# Designing a minibinder against 5-formyltetrahydrofolate cyclo-ligase

A loop tryptophan, with its broad indole ring, is the most distinctive residue of this site on 5-formyltetrahydrofolate cyclo-ligase from Robiginitalea.

Target sequence (possibly one domain of the enzyme): MLKNELRLNFLQLRQNLADTTYQAASKAIAERVFHLPVSGKTRFHLFLPIRSKKEIDTAYLQAELRKRGKEIVIPRVVGKGELKHYLTTPETRFITSPWGIPEPEGAEEVPPESLDVVFIPLLAFDAGGHRVGYGGGYYDRFLQHCREDALRIGLSFFGPVPAIEDLHDGDLQMHYAVTPETIYEF

Starting 63-residue minibinder: MFEKNKELFDEAMEILKNMPAIETEKDAKEAYEIFFKLGKKHGLNEKEAEQFFDLIELLLMPR

Every structure and binding effect here was computed by a predictive model, and none was measured. Each round mutated the best binder so far, called the reference. The starting design could not be placed on the target with confidence.

## Round 1: L16W

L16W ranked lower than the starting design and was dropped. It put a bulky ring into the binder's first helix, but neither version had a reliable pose, so contacts could not explain the difference.

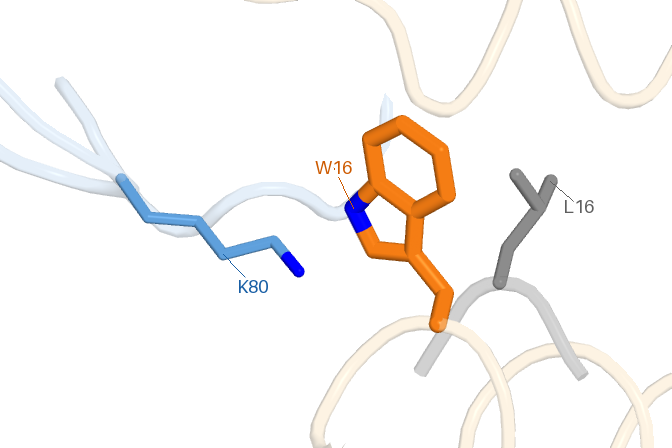
L16W near target K80, with the old side chain in gray, the new one in orange and target residues in blue. Dashes in these pictures mark polar contacts in a single prediction; the description keeps to bonds found in a majority of the models.

## Round 2: A28I

A28I ranked far higher and became the reference. The binder now had a credible pose, with the isoleucine in its second helix resting against target W99. A branched hydrocarbon offers an indole more nonpolar surface than alanine's methyl, which probably helped to settle the complex.

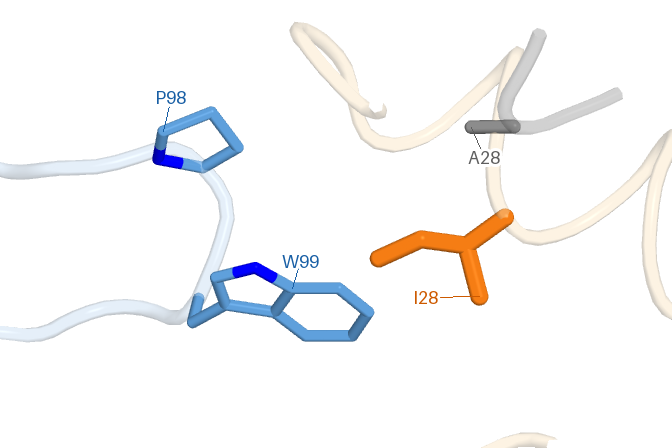
A28I with target P98 and W99.

## Round 3: L16V

L16V was predicted to be harmless but brought no advantage and was not kept. Both leucine and valine hydrogen-bonded to target K80 through the backbone, an interaction that needs no particular side chain. A new main-chain hydrogen bond between binder R63 and target Y139 made no evident difference.

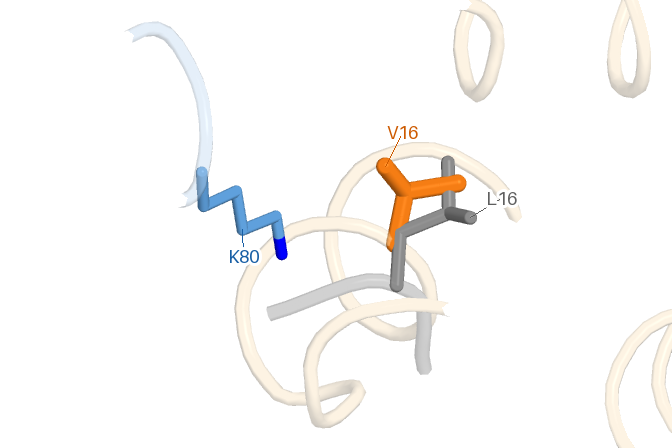
L16V with target K80.

## Round 4: L55K

L55K ranked lower and was discarded. In the binder's third helix, leucine had lain against target N4, R7 and L8, whereas lysine reached only L8. Binder L58 also lost touch with target R7. Thinner packing and a positive charge near that arginine probably outweighed the contacts gained elsewhere.

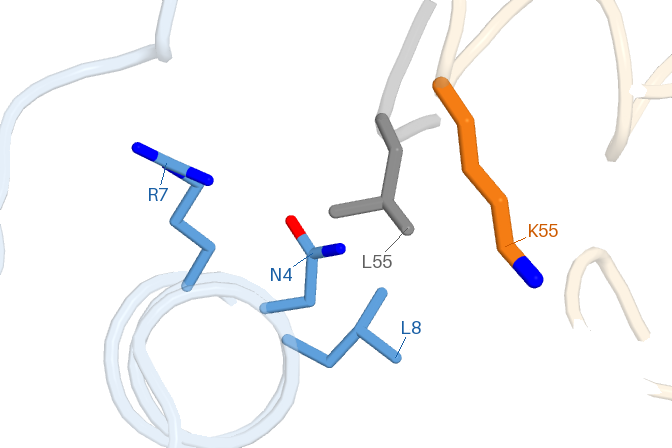
L55K with target N4, R7 and L8.

## Round 5: D54M and P62I

Together, D54M and P62I were predicted to be very harmful and were rejected. The binder no longer had a dependable pose. Its D54 had only grazed target L8, while P62, in the terminal loop, had nestled among target V77, W99, I101 and Y138. Losing the proline was the likelier cause, though this pair could not establish that.

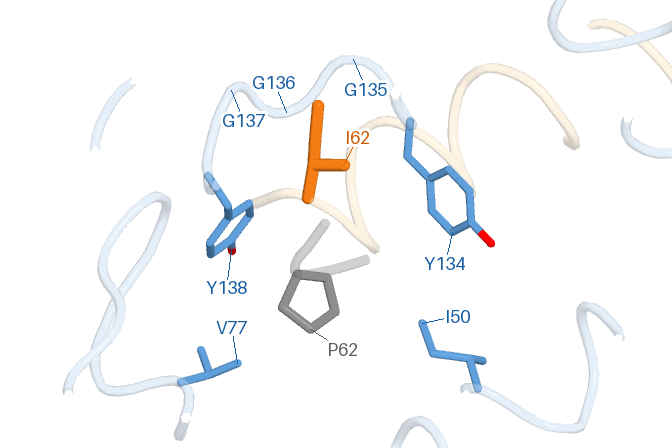
P62I, laid onto the earlier design's pose, with target I50, V77, Y134 and Y138.

## Round 6: P62Y

P62Y ranked far lower and was not adopted. Tyrosine kept target V77 and Y138, reached Y134 and formed a main-chain hydrogen bond with G136, but gave up W99 and I101. The pose shifted, and binder L16 and M19 lost their backbone bonds to target K80. The large ring apparently could not fit as the compact proline had.

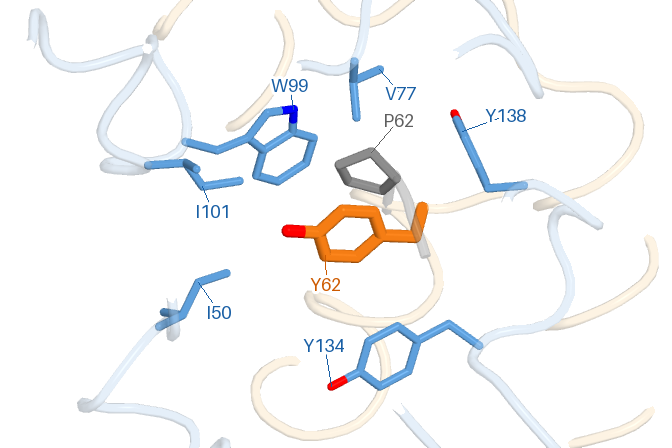
P62Y with target V77, W99, I101, Y134 and Y138.

## Round 7: E23K and E25S

E23K with E25S left the ranking essentially unchanged, and the reference stayed. Binder loop residue 23 merely brushed target P98 with either charge, and residue 25, in the second helix, made no lasting contact. Both appeared too peripheral for their charge to matter much.

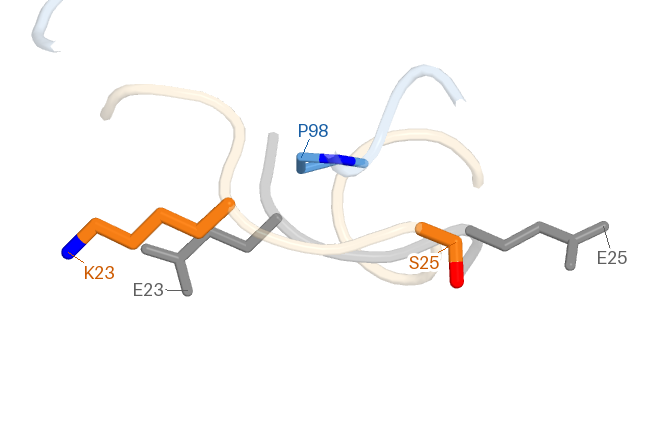
E23K and E25S with target P98.

## Round 8: L59E

L59E was predicted to be helpful and was carried forward. Like leucine, the glutamate in the third helix sat against target G135, but its backbone now also hydrogen-bonded to that of target Y134. A polar residue may let the helix settle better against this loop. Elsewhere, binder F2 picked up target N4 and E5, and binder L58 reached target K53.

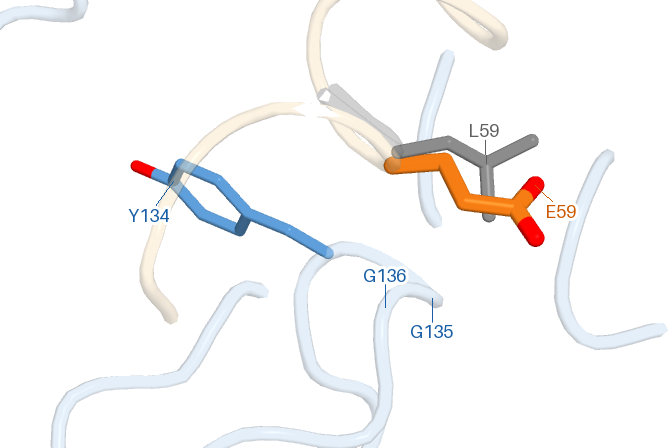
L59E with target Y134, G135 and G136.

## Round 9: L58F

L58F ranked lower and was set aside. Phenylalanine retained the leucine's neighbours, target R7, L11, K53 and Y134, and added L123. However, the main-chain bond from binder E59 to target Y134 disappeared, as did the contact of binder F2 with target N4. The ring may have propped the helix away from its preferred position.

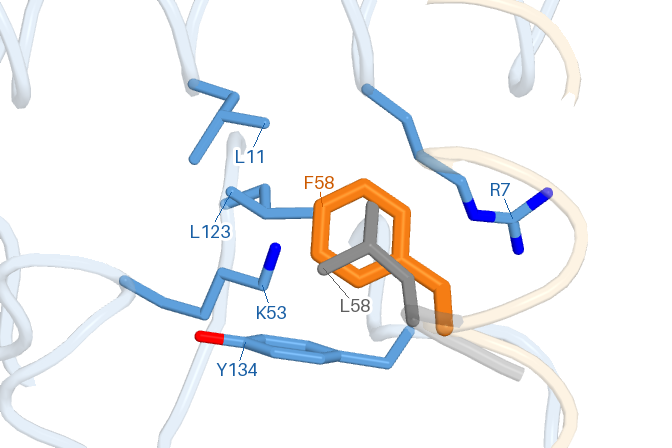
L58F with target R7, L11, K53, L123 and Y134.

## Round 10: I28A and L58V

Combining I28A with L58V ranked far lower, so neither was kept. Binder I28 had covered target P98 and W99, and L58 had touched target R7, L11, K53 and Y134. With both shortened, the model could not place the binder reliably. Given round 2, alanine alone might explain this, leaving the valine's effect unknown.

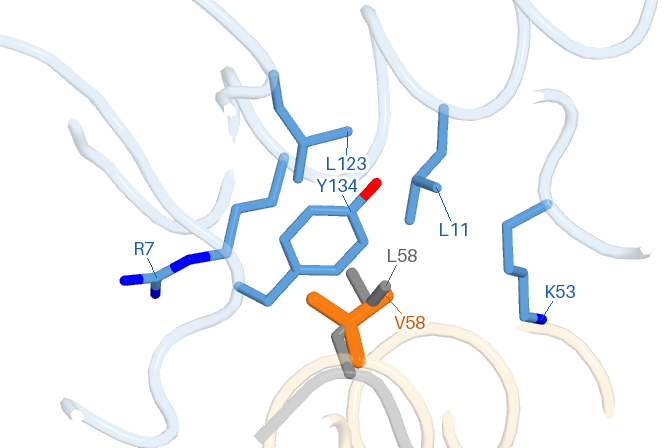
L58V with target R7, L11, K53, L123 and Y134.

## Round 11: P62A

P62A was predicted to be strongly harmful and was rejected. Replacing the proline that had sat among target V77, W99, I101 and Y138 left no trustworthy pose. Since smaller and larger residues had both fared badly, proline's particular shape and its restraint of the backbone probably mattered.

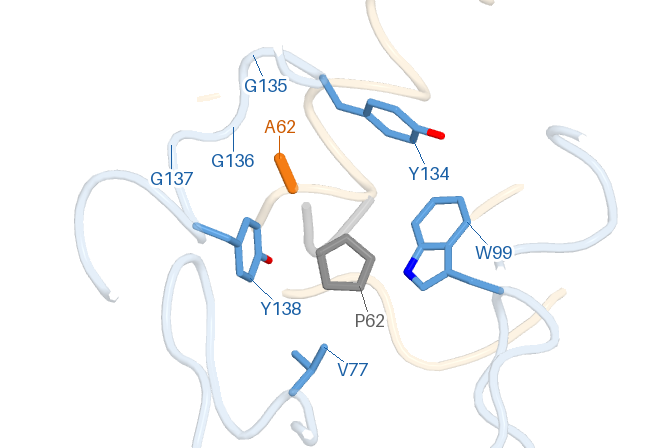
P62A, laid onto the earlier design's pose, with target V77, W99, Y134 and Y138.

## Round 12: F9L

F9L was predicted to be neutral and was not retained. The first-helix phenylalanine had only skimmed target N4, and leucine made no persistent contact. Binder F2 let go of target N4 and E5 while binder E3 met target L2, suggesting that the binder's N-terminus could rearrange at little cost.

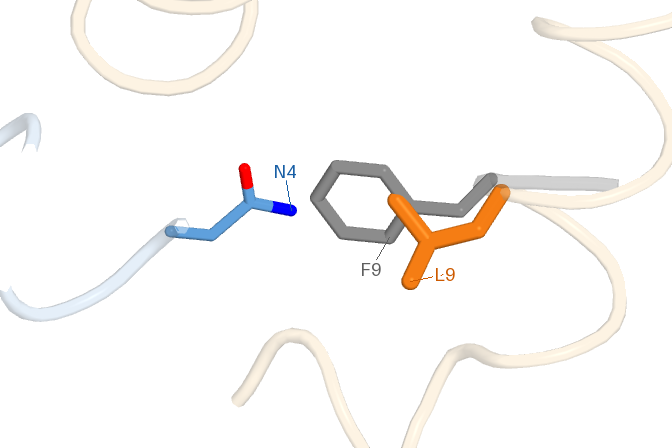
F9L with target N4.

## Round 13: L16V and T24S

The pair L16V and T24S ranked level with the reference, which stayed in place. Binder residue 16 again kept its backbone bond to target K80, and loop residue 24 stayed at the fringe of target P98. Neither trimmed side chain seemed to have contributed much.

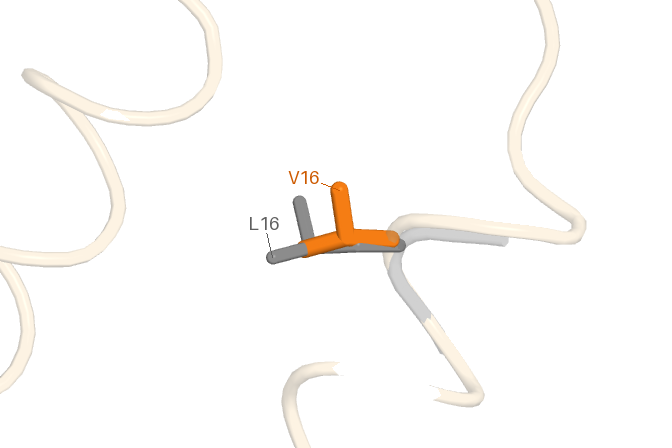
L16V, with no target residue close enough to be drawn.

## Round 14: D54L

D54L ranked higher and entered the reference. Aspartate had scarcely reached target L8, whereas leucine fitted against both L8 and L11. Replacing a carboxylate beside these helical leucines plausibly extended the third helix's hydrophobic face. Binder A21 and E25 also gained target G79 and P98, respectively, while binder E57 lost target W99.

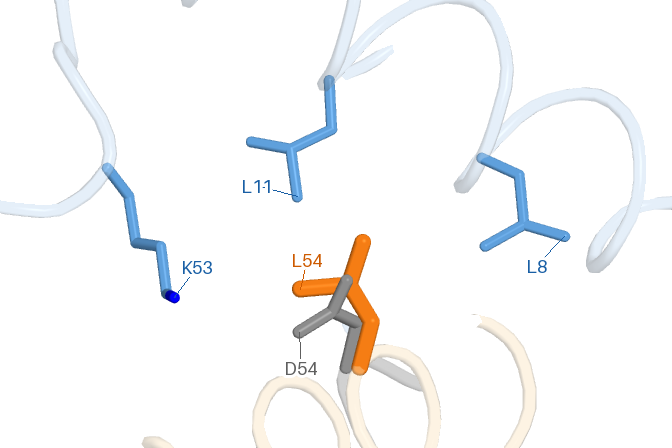
D54L with target L8, L11 and K53.

## Round 15: M1S and E3L

M1S and E3L were jointly predicted to be helpful, and both were kept. Binder residue 1 had no stable contact before or after. Residue 3 went from having none to lying against target N4, E5 and L8, while binder F2 withdrew from N4 and E5. Nonpolar cover for that helix, with one less negative charge near target E5, could explain the gain, although E3L was not tested alone.

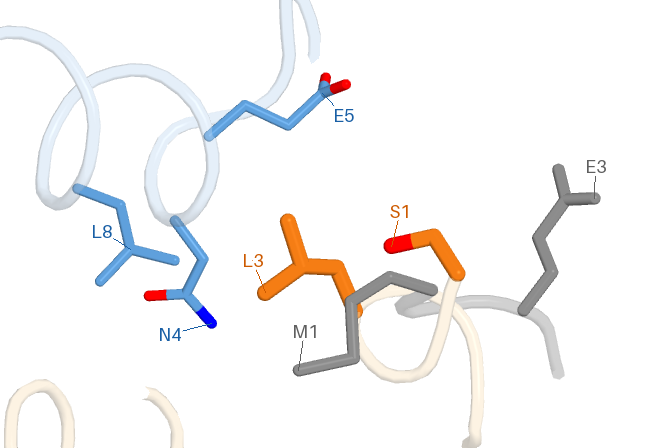
E3L and M1S with target N4, E5 and L8, the old binder laid onto the new pose.

## Round 16: L60Y

L60Y ranked lower and was dropped. Both leucine and tyrosine, late in the third helix, touched target W99, but binder L16, K17 and M19 lost their backbone bonds to target K80. The bulkier ring may have nudged the binder enough to break them.

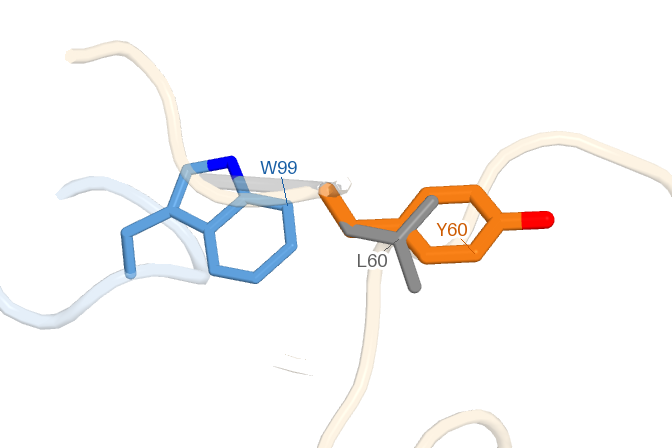
L60Y with target W99.

## Round 17: I28P and E59L

I28P with E59L was predicted to be harmful and was not taken forward. Proline lost the isoleucine's hold on target P98 and W99. Leucine stayed beside target G135 but lacked the main-chain bond to Y134. Binder E57 and L60 also stopped packing against target W99, though L60 gained a backbone bond to it. Each mutation undid an earlier gain, so their shares could not be separated.

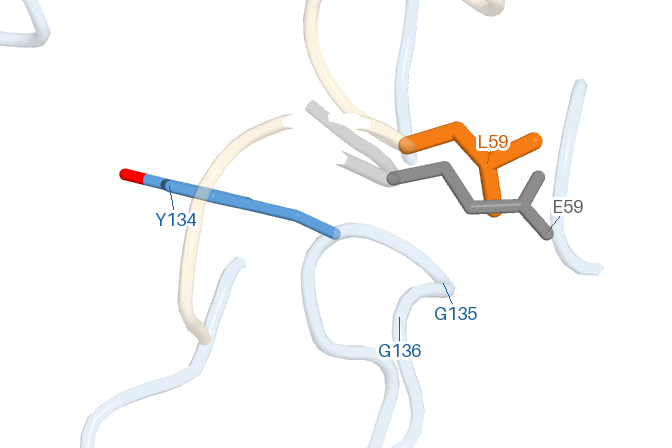
E59L with target Y134, G135 and G136.

## Round 18: E59S

E59S ranked about the same, and glutamate was retained. Serine preserved both the contact with target G135 and the main-chain bond to Y134. The advantage over leucine therefore seemed to involve polarity and backbone placement, with no need for a negative charge.

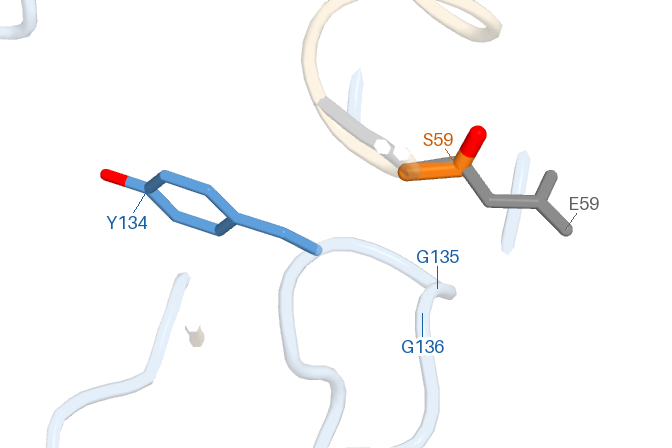
E59S with target Y134, G135 and G136.

## The resulting design

The best design came from round 15 and carried M1S, E3L, A28I, D54L and L59E. It ranked far higher than the start and had a confidently predicted interface.

Final sequence: SFLKNKELFDEAMEILKNMPAIETEKDIKEAYEIFFKLGKKHGLNEKEAEQFFLLIELELMPR

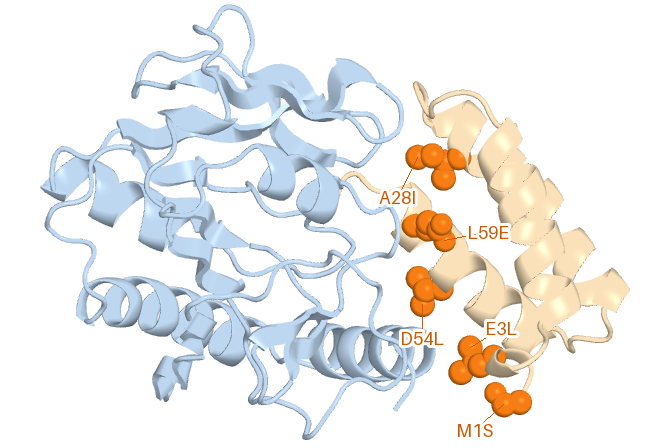
The whole final complex, with the target in pale blue, the binder in pale orange and side chains that differ from the start as orange spheres.

## What the target wants from a binder

The predictions favored nonpolar residues around target W99, above all isoleucine at binder position 28 and proline at 62, with leucine preferred to tyrosine at 60. They also favored leucines at 54, 55 and 58, and probably at 3, along the target helix bearing N4, R7, L8 and L11.

Binder position 59 did best with a polar residue, glutamate or serine, whose backbone bonded to target Y134. Binder residues 16, 17 and 19 held target K80 through their backbones. In the final model, binder E57 and R63 formed salt bridges with target K53 and E55, respectively, and binder M61 lay among target I50, K53, W99 and Y134, but these three were never mutated.

The predictions argued against replacing binder P62, returning to alanine at 28, placing charges at 54 or 55, and putting aromatic rings at 58 or 60, where extra bulk coincided with lost backbone hydrogen bonds.